# Shaping a nanobody against an Alba-like domain

The target is an Alba-like domain protein from *Picocystis salinarum*, related to a family of DNA- and RNA-binding proteins. The site combines a β-strand, the loop leading into it and a neighboring helix with an exposed hydrophobic face.

Target sequence: MALANDEAAKAGSNRIQVSNTKKPLFFYVNLSKKFLQAHDEVELSALGMAISSVVTVAEILKNQGYAVEKKIETSTVEVDGEMKNKPKQKAKLVIILGKSDKFDELMAAKDEETTK

Starting nanobody: QVQLQESGGGLVQAGGSLRLSCAASGRTFSLGIMGWFRKAPGKEREFVAAIALSIGDTYYADSVKGRFAFSRDNAKNTVYLQMNSLKPEDTAVYYCVASDQYTVDWSSDREYTYWGQGTQVTVSS

Folding the sequences together gives this model.
Amino acid sequence: MALANDEAAKAGSNRIQVSNTKKPLFFYVNLSKKFLQAHDEVELSALGMAISSVVTVAEILKNQGYAVEKKIETSTVEVDGEMKNKPKQKAKLVIILGKSDKFDELMAAKDEETTK
Amino acid sequence: QVQLQESGGGLVQAGGSLRLSCAASGRTFSLGIMGWFRKAPGKEREFVAAIALSIGDTYYADSVKGRFAFSRDNAKNTVYLQMNSLKPEDTAVYYCVASDQYTVDWSSDREYTYWGQGTQVTVSS
């Protein structure tokens, strides 16, 4: 059997769709940290107006030292509109982030502060 | 490329319990979120519950909080919805749903690309 150090930690996808909701940006920042902890990488995607939010989330994670940028991809996708006879095209952005060298240190320090 | 198979629906008296199952096949480890929606005659389809597979967080509609509980069996790629204290208002066709990625809009049916065929739940008064 192939040895995989991540079998127990990789239940489910590492992809988060950031959408245009009322959630504050730090909700997505903290969610991304949870995914990085579970998967070592997180893929953030957004369509249309939510693209600016995903860029901001990624920049916050990088500036706080939790993540490094691995890949950015842009594309145009067709989505089903509310009216099924009028498909829509939307811009899509995908950003793949990995753990920084300091991720585990920063998460341990954050957990210690929360406990206090 | 994921198929969802529901089971466990049926007829039950008010106050009773049922457990719905949804087995996923295909590229199941790529799923980010699984959940349940329901459709009753004369009503719009409504969100029931969802689980974020990689982090384990669960979400419930207010109408079912405290009565319905999510669980899963990773070895079987199956999620369960335990439905307790059932009411006639819970009568509906229940659909298992899934998406390849996590979404914070878990209550919006537009966010889910994979849908099961539905299982009927009928709660008699």
């Amino acid at each position: 059997m192939a040895l995989a150090n991540d079998e127990a930690a990789k239940a489910g996808s590492n992809r988060i769709q950031v959408s245009n909701t009322k959630k504050p940006l730090f909700f997505y920042v903290n969610l991304s940290k949870k995914f990085l902890q579970a998967h070592d990488e997180v893929e953030l995607s957004a369509l249309g107006m939510a693209i600016s939010s995903v860029v901001t989330v990624a920049e916050i994670l990088k500036n706080q030292g939790y993540a490094v940028e691995k890949k950015i991809e842009t594309s145009t996708v067709e989505v089903d509109g509310e009216m099924k006879n009028k498909p829509k095209q939307k811009a899509k952005l995908v950003i793949i982030l990995g753990k920084s060298d300091k991720f585990d240190e920063l998460m341990a320090a954050k957990d210690e502060e929360t406990t206090k | 490329q994921v198929q969802l198979q529901e089971s466990g629906g049926g007829l039950v008296q008010a106050g009773g319990s049922l457990r719905l199952s949804c087995a996923a096949s295909g590229r199941t480890f790529s799923l980010g979120i699984m959940g349940w929606f329901r459709k009753a005659p004369g009503k719009e389809r409504e969100f029931v519950a969802a689980i974020a597979l990689s982090i384990g967080d669960t979400y419930y509609a207010d109408s079912v909080k405290g009565r319905f509980a999510f669980s899963r069996d990773n070895a079987k790629n199956t999620v369960y919805l335990q439905m307790n204290s059932l009411k006639p208002e819970d009568t509906a066709v229940y659909y298992c749903v899934a998406s390849d990625q996590y979404t914070v809009d878990w209550s919006s049916d537009r966010e889910y690309t994979y849908w099961g065929q539905g299982t009927q739940v009928t709660v008699s008064s």

At the outset, the binder's CDR3 pairs its backbone with target Arg15 and Gln17 on the strand, CDR2 lies against the helix, and CDR1 meets the loop. Numbering is sequential along each chain, without an antibody scheme. Every complex here is a model, and every binding outcome is computed rather than measured.

## Mutant 1

Q: What does Tyr102→Asp do in the binder's CDR3?

A: Predicted affinity falls, so the starting design stays. Tyr102 makes backbone hydrogen bonds with target Arg15 and Gln17 while its ring rests on target Ile16, Leu31 and Phe35. The mutant cannot be placed reliably, probably because a short, charged side chain suits this greasy patch poorly.

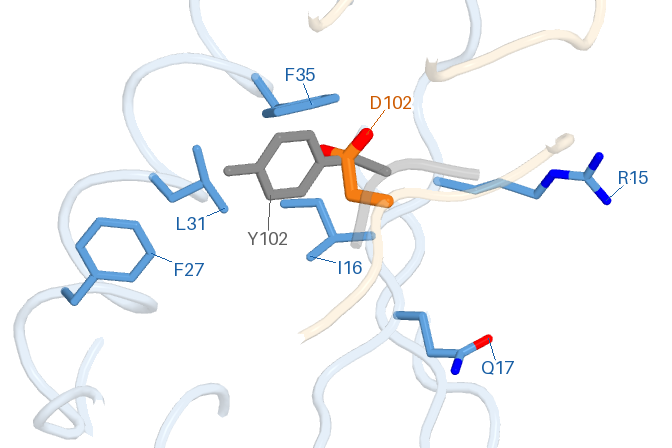
Tyr102→Asp overlaid on the earlier pose near target Ile16, Leu31 and Phe35, with the old side chain gray, the new one orange and target residues blue. Dashes in these pictures mark polar contacts in a single prediction; the discussion ignores those that don't recur across predictions.

## Mutant 2

Q: How does Ser107→Asp, further along CDR3, fare?

A: It is more likely to bind, by the model, and is kept. Neither side chain touches the target consistently, so contacts do not explain the gain. Longer-range attraction to the site's basic residues is one possibility.

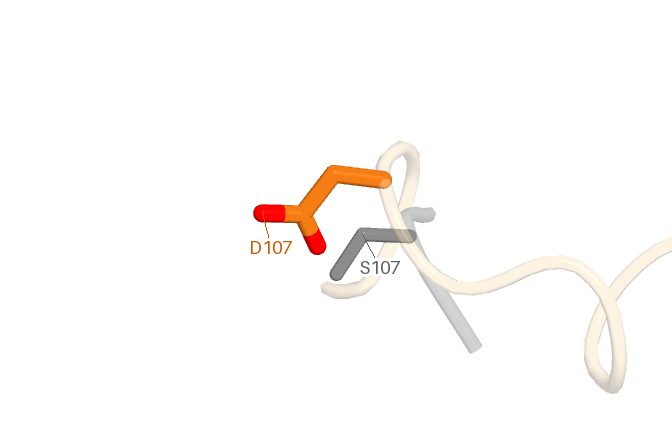
Ser107→Asp, with no target residue near enough to draw.

## Mutant 3

Q: What follows from Ile55→Ser in CDR2?

A: Predicted affinity falls sharply, and isoleucine stays. It lies against Lys34 and Phe35 on the target helix, whereas the serine mutant finds no dependable binding position. Small, polar serine probably cannot replace that hydrophobic surface.

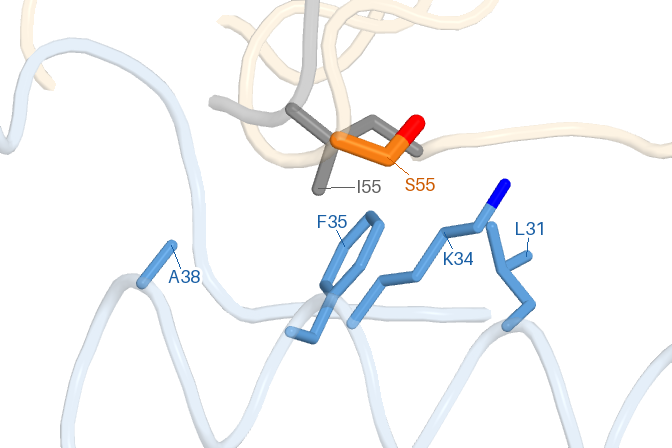
Ile55→Ser beside target Leu31, Lys34, Phe35 and Ala38.

## Mutant 4

Q: What happens with Leu31→Thr/Tyr102→Leu/Thr103→Asn, spanning the binder's CDR1 and CDR3?

A: The mutant is far less likely to bind, by the model, and is dropped. Beforehand, binder Leu31 pairs its backbone with target Ser13, binder Tyr102 links the target's strand and helix, and binder Thr103 only grazes target Gln17. Afterward, the complex is uncertain, and no single mutation can be blamed.

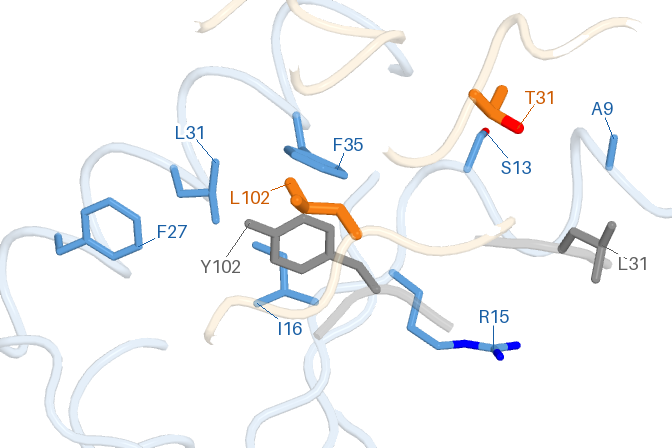
The binder's Leu31→Thr/Tyr102→Leu near target Ser13, Arg15, Leu31 and Phe35.

## Mutant 5

Q: Where does Gln101→Tyr in CDR3 lead?

A: Predicted affinity rises, and the mutation is carried forward. Glutamine lies against target Arg15 and Gln17, hydrogen bonding to the latter. Tyrosine loses that bond but keeps both neighbors, suggesting that a broad ring across their long side chains is worth more.

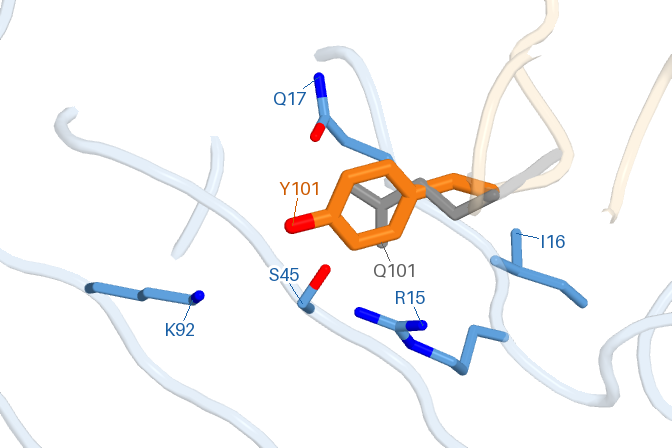
Gln101→Tyr with target Arg15, Gln17, Ser45 and Lys92.

## Mutant 6

Q: What is the effect of Ser54→Leu in CDR2?

A: Binding becomes more likely, by the model, making this the best design so far. Serine touches target His39 and hydrogen bonds to the backbone of target Ser13. Leucine trades that bond for contact with target Gly12, Ser13, Asn14, Phe35 and Ala38 as well as His39, apparently filling the space between loop and helix.

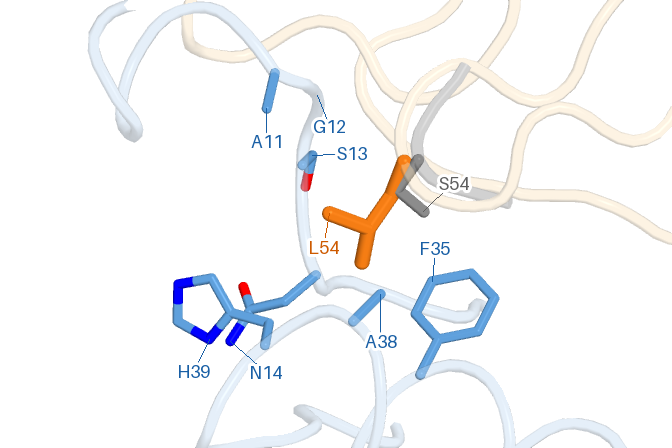
Ser54→Leu among target Gly12, Ser13, Asn14, Phe35, Ala38 and His39.

## Mutant 7

Q: Staying in CDR2, what about Asp57→Trp?

A: Predicted affinity falls, and the mutant is set aside. Aspartate forms a salt bridge with target Lys34. Tryptophan instead leans on target Phe27, Leu31 and Lys34, while binder Leu54 loses touch with target Ser13. In this background, the new packing seems not to repay the losses.

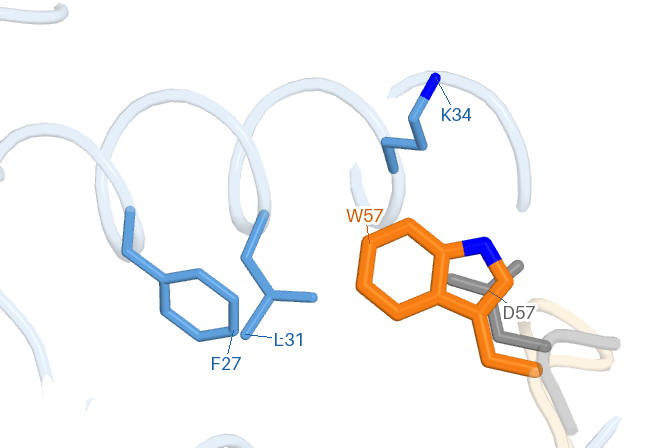
Asp57→Trp beside target Phe27, Leu31 and Lys34.

## Mutant 8

Q: What if it is paired with a CDR3 mutation, as Asp57→Trp/Tyr102→Phe?

A: Predicted affinity rises above the best design so far, and both are kept. Binder Trp57 has the same contacts as in mutant 7, and Leu54 again loses target Ser13. Binder Phe102 preserves the strand pairing and contact with target Leu31 and Phe35, though not Ile16.

Only the tyrosine hydroxyl separates this mutant from the previous one, so removing it helps when Trp57 is present. Perhaps a wholly nonpolar ring shares the helix face more comfortably with tryptophan. Phe102 is untested alone.

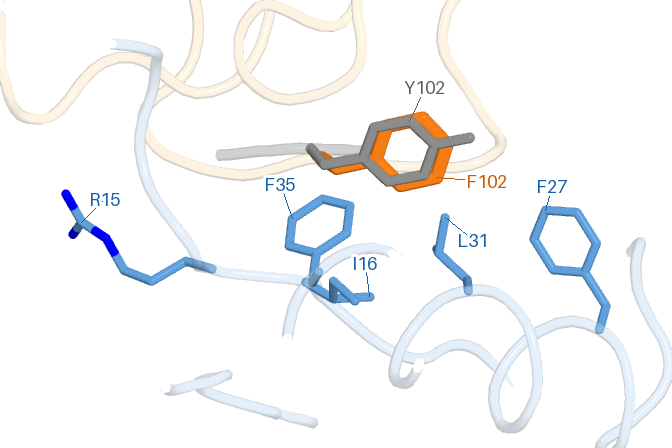
Tyr102→Phe near target Arg15, Ile16, Phe27, Leu31 and Phe35.

## Mutant 9

Q: How does the design respond to Tyr101→Arg in CDR3?

A: It is far less likely to bind, by the model, so tyrosine remains. Arginine still lies on target Arg15 and Gln17, adding a salt bridge to target Glu43 and a hydrogen bond to Ser45. However, it brings positive charge close to target Arg15 and Lys92, and binder Asp105 loses contact with target Lys22. Repulsion plausibly outweighs the new bonds.

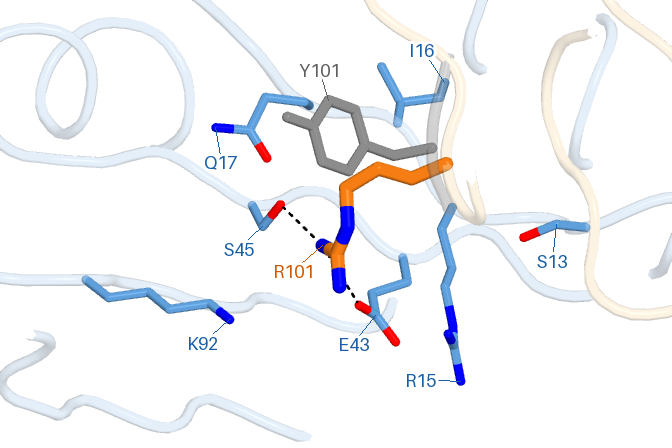
Tyr101→Arg with target Arg15, Gln17, Glu43, Ser45 and Lys92.

## Mutant 10

Q: What comes of adding a methyl group in CDR1 through Ser30→Thr?

A: Predicted affinity falls steeply, and serine stays. Threonine keeps the backbone hydrogen bond to target Arg15 and adds further hydrogen bonding there. Binder Leu54 regains target Ser13, and binder Tyr101 hydrogen bonds to target Gln17. These added contacts leave the fall unexplained.

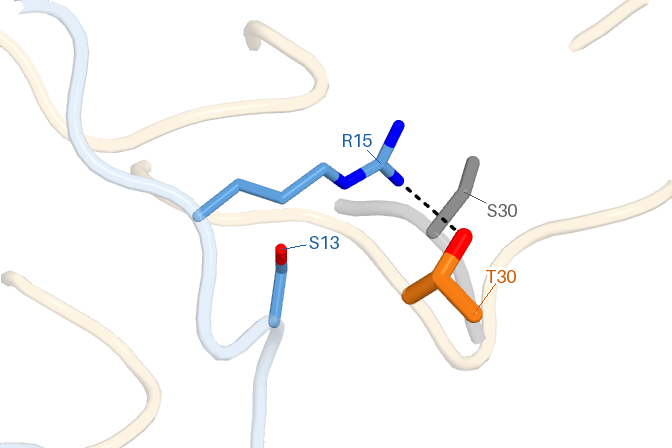
Ser30→Thr beside target Ser13 and Arg15.

## Mutant 11

Q: What does Leu54→Asn do in CDR2?

A: It makes binding much less likely, by the model, and is discarded. Leucine nestles against target Gly12, Phe35, Ala38 and His39; with asparagine, no convincing arrangement emerges. The two are similar in size, so this result, like leucine's advantage over serine, points to a need for hydrophobicity.

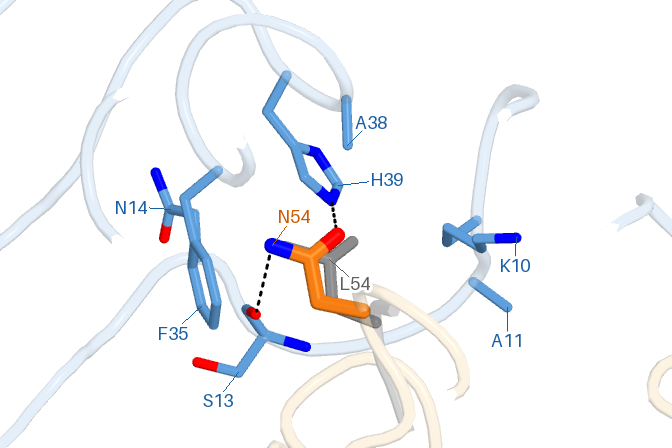
Leu54→Asn near target Asn14, Phe35, Ala38 and His39.

## Mutant 12

Q: How does Ile33→Leu/Arg110→Lys, in CDR1 and CDR3, compare?

A: Predicted affinity rises, and both mutations go forward. Neither position holds a lasting target contact before or after. Elsewhere, binder Arg72 gains a hydrogen bond to the backbone of target Ala11, and binder Phe102 reaches target Phe27. The loops may settle differently, but neither mutation can be credited separately.

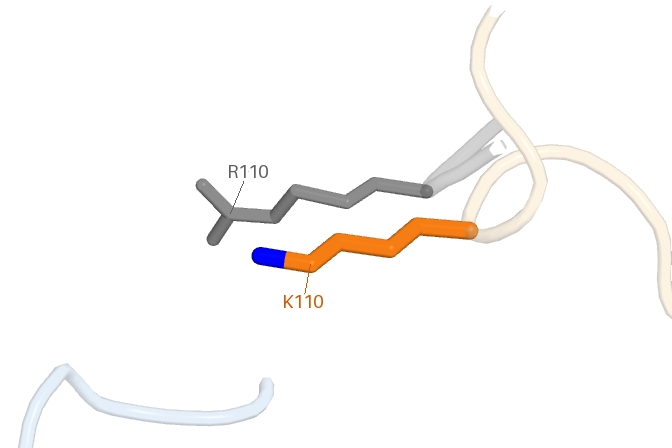
Arg110→Lys, with no target residue close enough to show.

## Mutant 13

Q: What happens when Ser30→Asp/Trp57→Ile/Glu111→Tyr alters all three CDRs?

A: Predicted affinity falls a long way, and none is kept. Binder Asp30 turns a glancing contact with target Arg15 into a salt bridge and backbone hydrogen bond, while position 111 still only brushes target Gln17. Binder Ile57 retains target Lys34 but loses Phe27 and Leu31.

Binder Leu54 and Ile55 gain contacts, but binder Arg72 and Val104 let go of target Ala11 and Lys22, respectively. Uncovering the helix may contribute to the fall, though the effects cannot be separated.

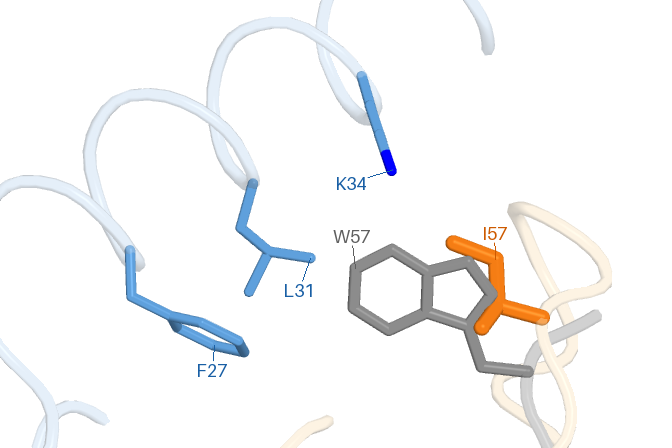
Trp57→Ile beside target Phe27, Leu31 and Lys34.

## Mutant 14

Q: And Ile55→Met/Glu111→Tyr, in CDR2 and CDR3?

A: This pair is far less likely to bind, by the model, and is dropped. Binder Ile55 currently touches target Phe35, and methionine adds target Lys34. Binder Tyr111 settles against target Gln17, which glutamate only skims, and binder Tyr101 reaches target Ser45 and Lys92. Yet binder Trp57 and Phe102 both lose target Phe27, a possible cost that cannot be pinned on either mutation.

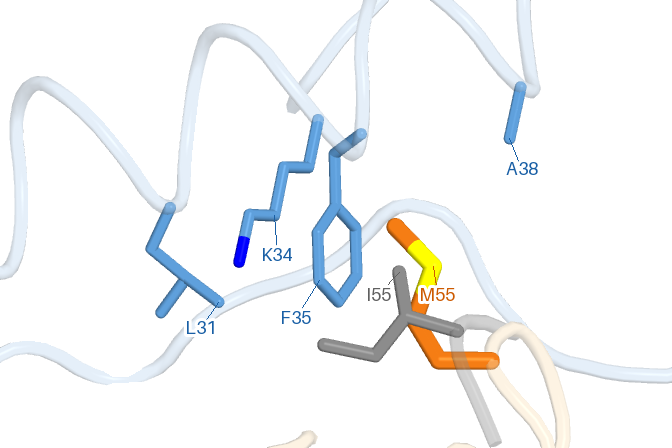
Ile55→Met near target Leu31, Lys34, Phe35 and Ala38.

## Mutant 15

Q: What results from Phe29→Leu/Ser30→Ala/Trp106→Tyr, in CDR1 and CDR3?

A: Predicted affinity rises, and all three are adopted. Binder Leu29 gives up phenylalanine's faint contact with target Gly12 and Ser13. Binder Ala30 makes a backbone hydrogen bond to target Arg15, which serine by now scarcely touches. Binder position 106 has no stable target contact either way. Smaller side chains may help CDR1 seat itself, but the gain belongs to the set.

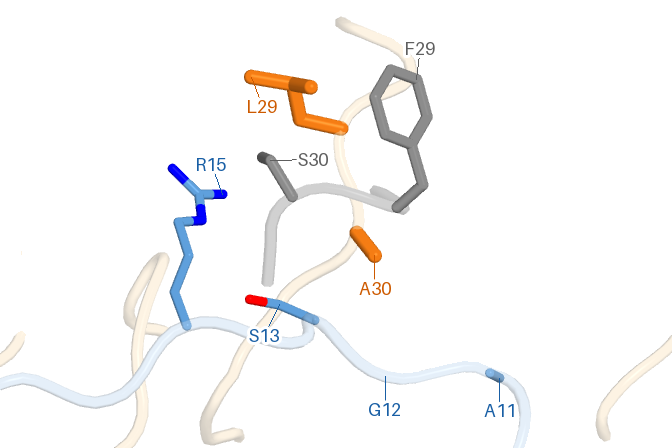
Phe29→Leu/Ser30→Ala near target Ala11, Gly12, Ser13 and Arg15, with the old binder overlaid on the new pose.

## Mutant 16

Q: What does Leu31→Gln do in the binder's CDR1?

A: Binding becomes far less likely, by the model, so leucine stays. Its backbone pairs with that of target Ser13, while the glutamine mutant has no well-defined placement. Glutamine could make the same backbone bond, so leucine's side chain may matter for shaping the loop.

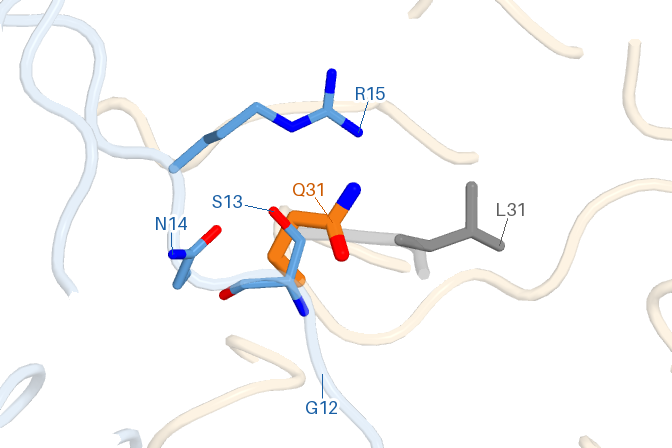
The binder's Leu31→Gln overlaid on the earlier pose, near target Gly12, Ser13, Asn14 and Arg15.

## What this target wants

The best design overall is mutant 15, with predicted affinity far above that of the starting nanobody.

Final sequence: QVQLQESGGGLVQAGGSLRLSCAASGRTLALGLMGWFRKAPGKEREFVAAIALLIGWTYYADSVKGRFAFSRDNAKNTVYLQMNSLKPEDTAVYYCVASDYFTVDYDSDKEYTYWGQGTQVTVSS

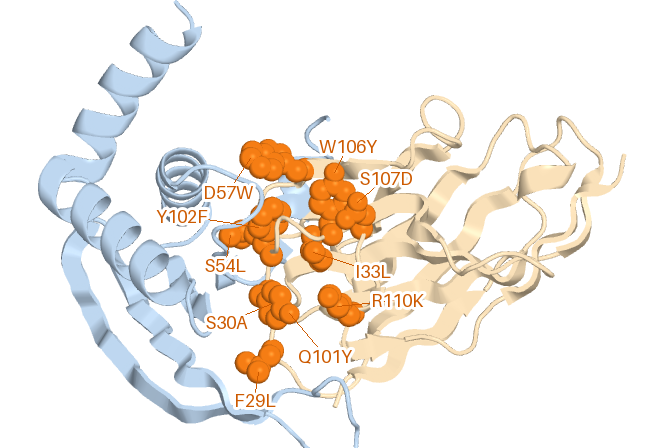
The final complex, with the target pale blue, the binder pale orange and side chains that differ from the start as orange spheres.

The predictions favor backbone pairing along the target's loop and strand, through binder Ala30, Leu31, Asp100 and Phe102, together with hydrophobic cover for the helix. That cover comes from aliphatic side chains at binder positions 54 and 55, beside target Phe35, and from binder Trp57 and Phe102 together on target Phe27 and Leu31. Binder Val104 extends it to target Tyr28.

They also favor an uncharged aromatic ring at binder position 101, over target Arg15 and Gln17. Acidic residues appear to suit binder positions 105 and 107, which both form salt bridges with target Lys22 in the final model.

The models argue against small or polar replacements at binder positions 54 and 55, a polar replacement for binder Leu31, negative charge at 102, positive charge at 101, threonine at 30, and Trp57 alongside Tyr102. Extra hydrogen bonds and salt bridges are an unreliable guide here, so preserve the hydrophobic contacts and backbone pairing first.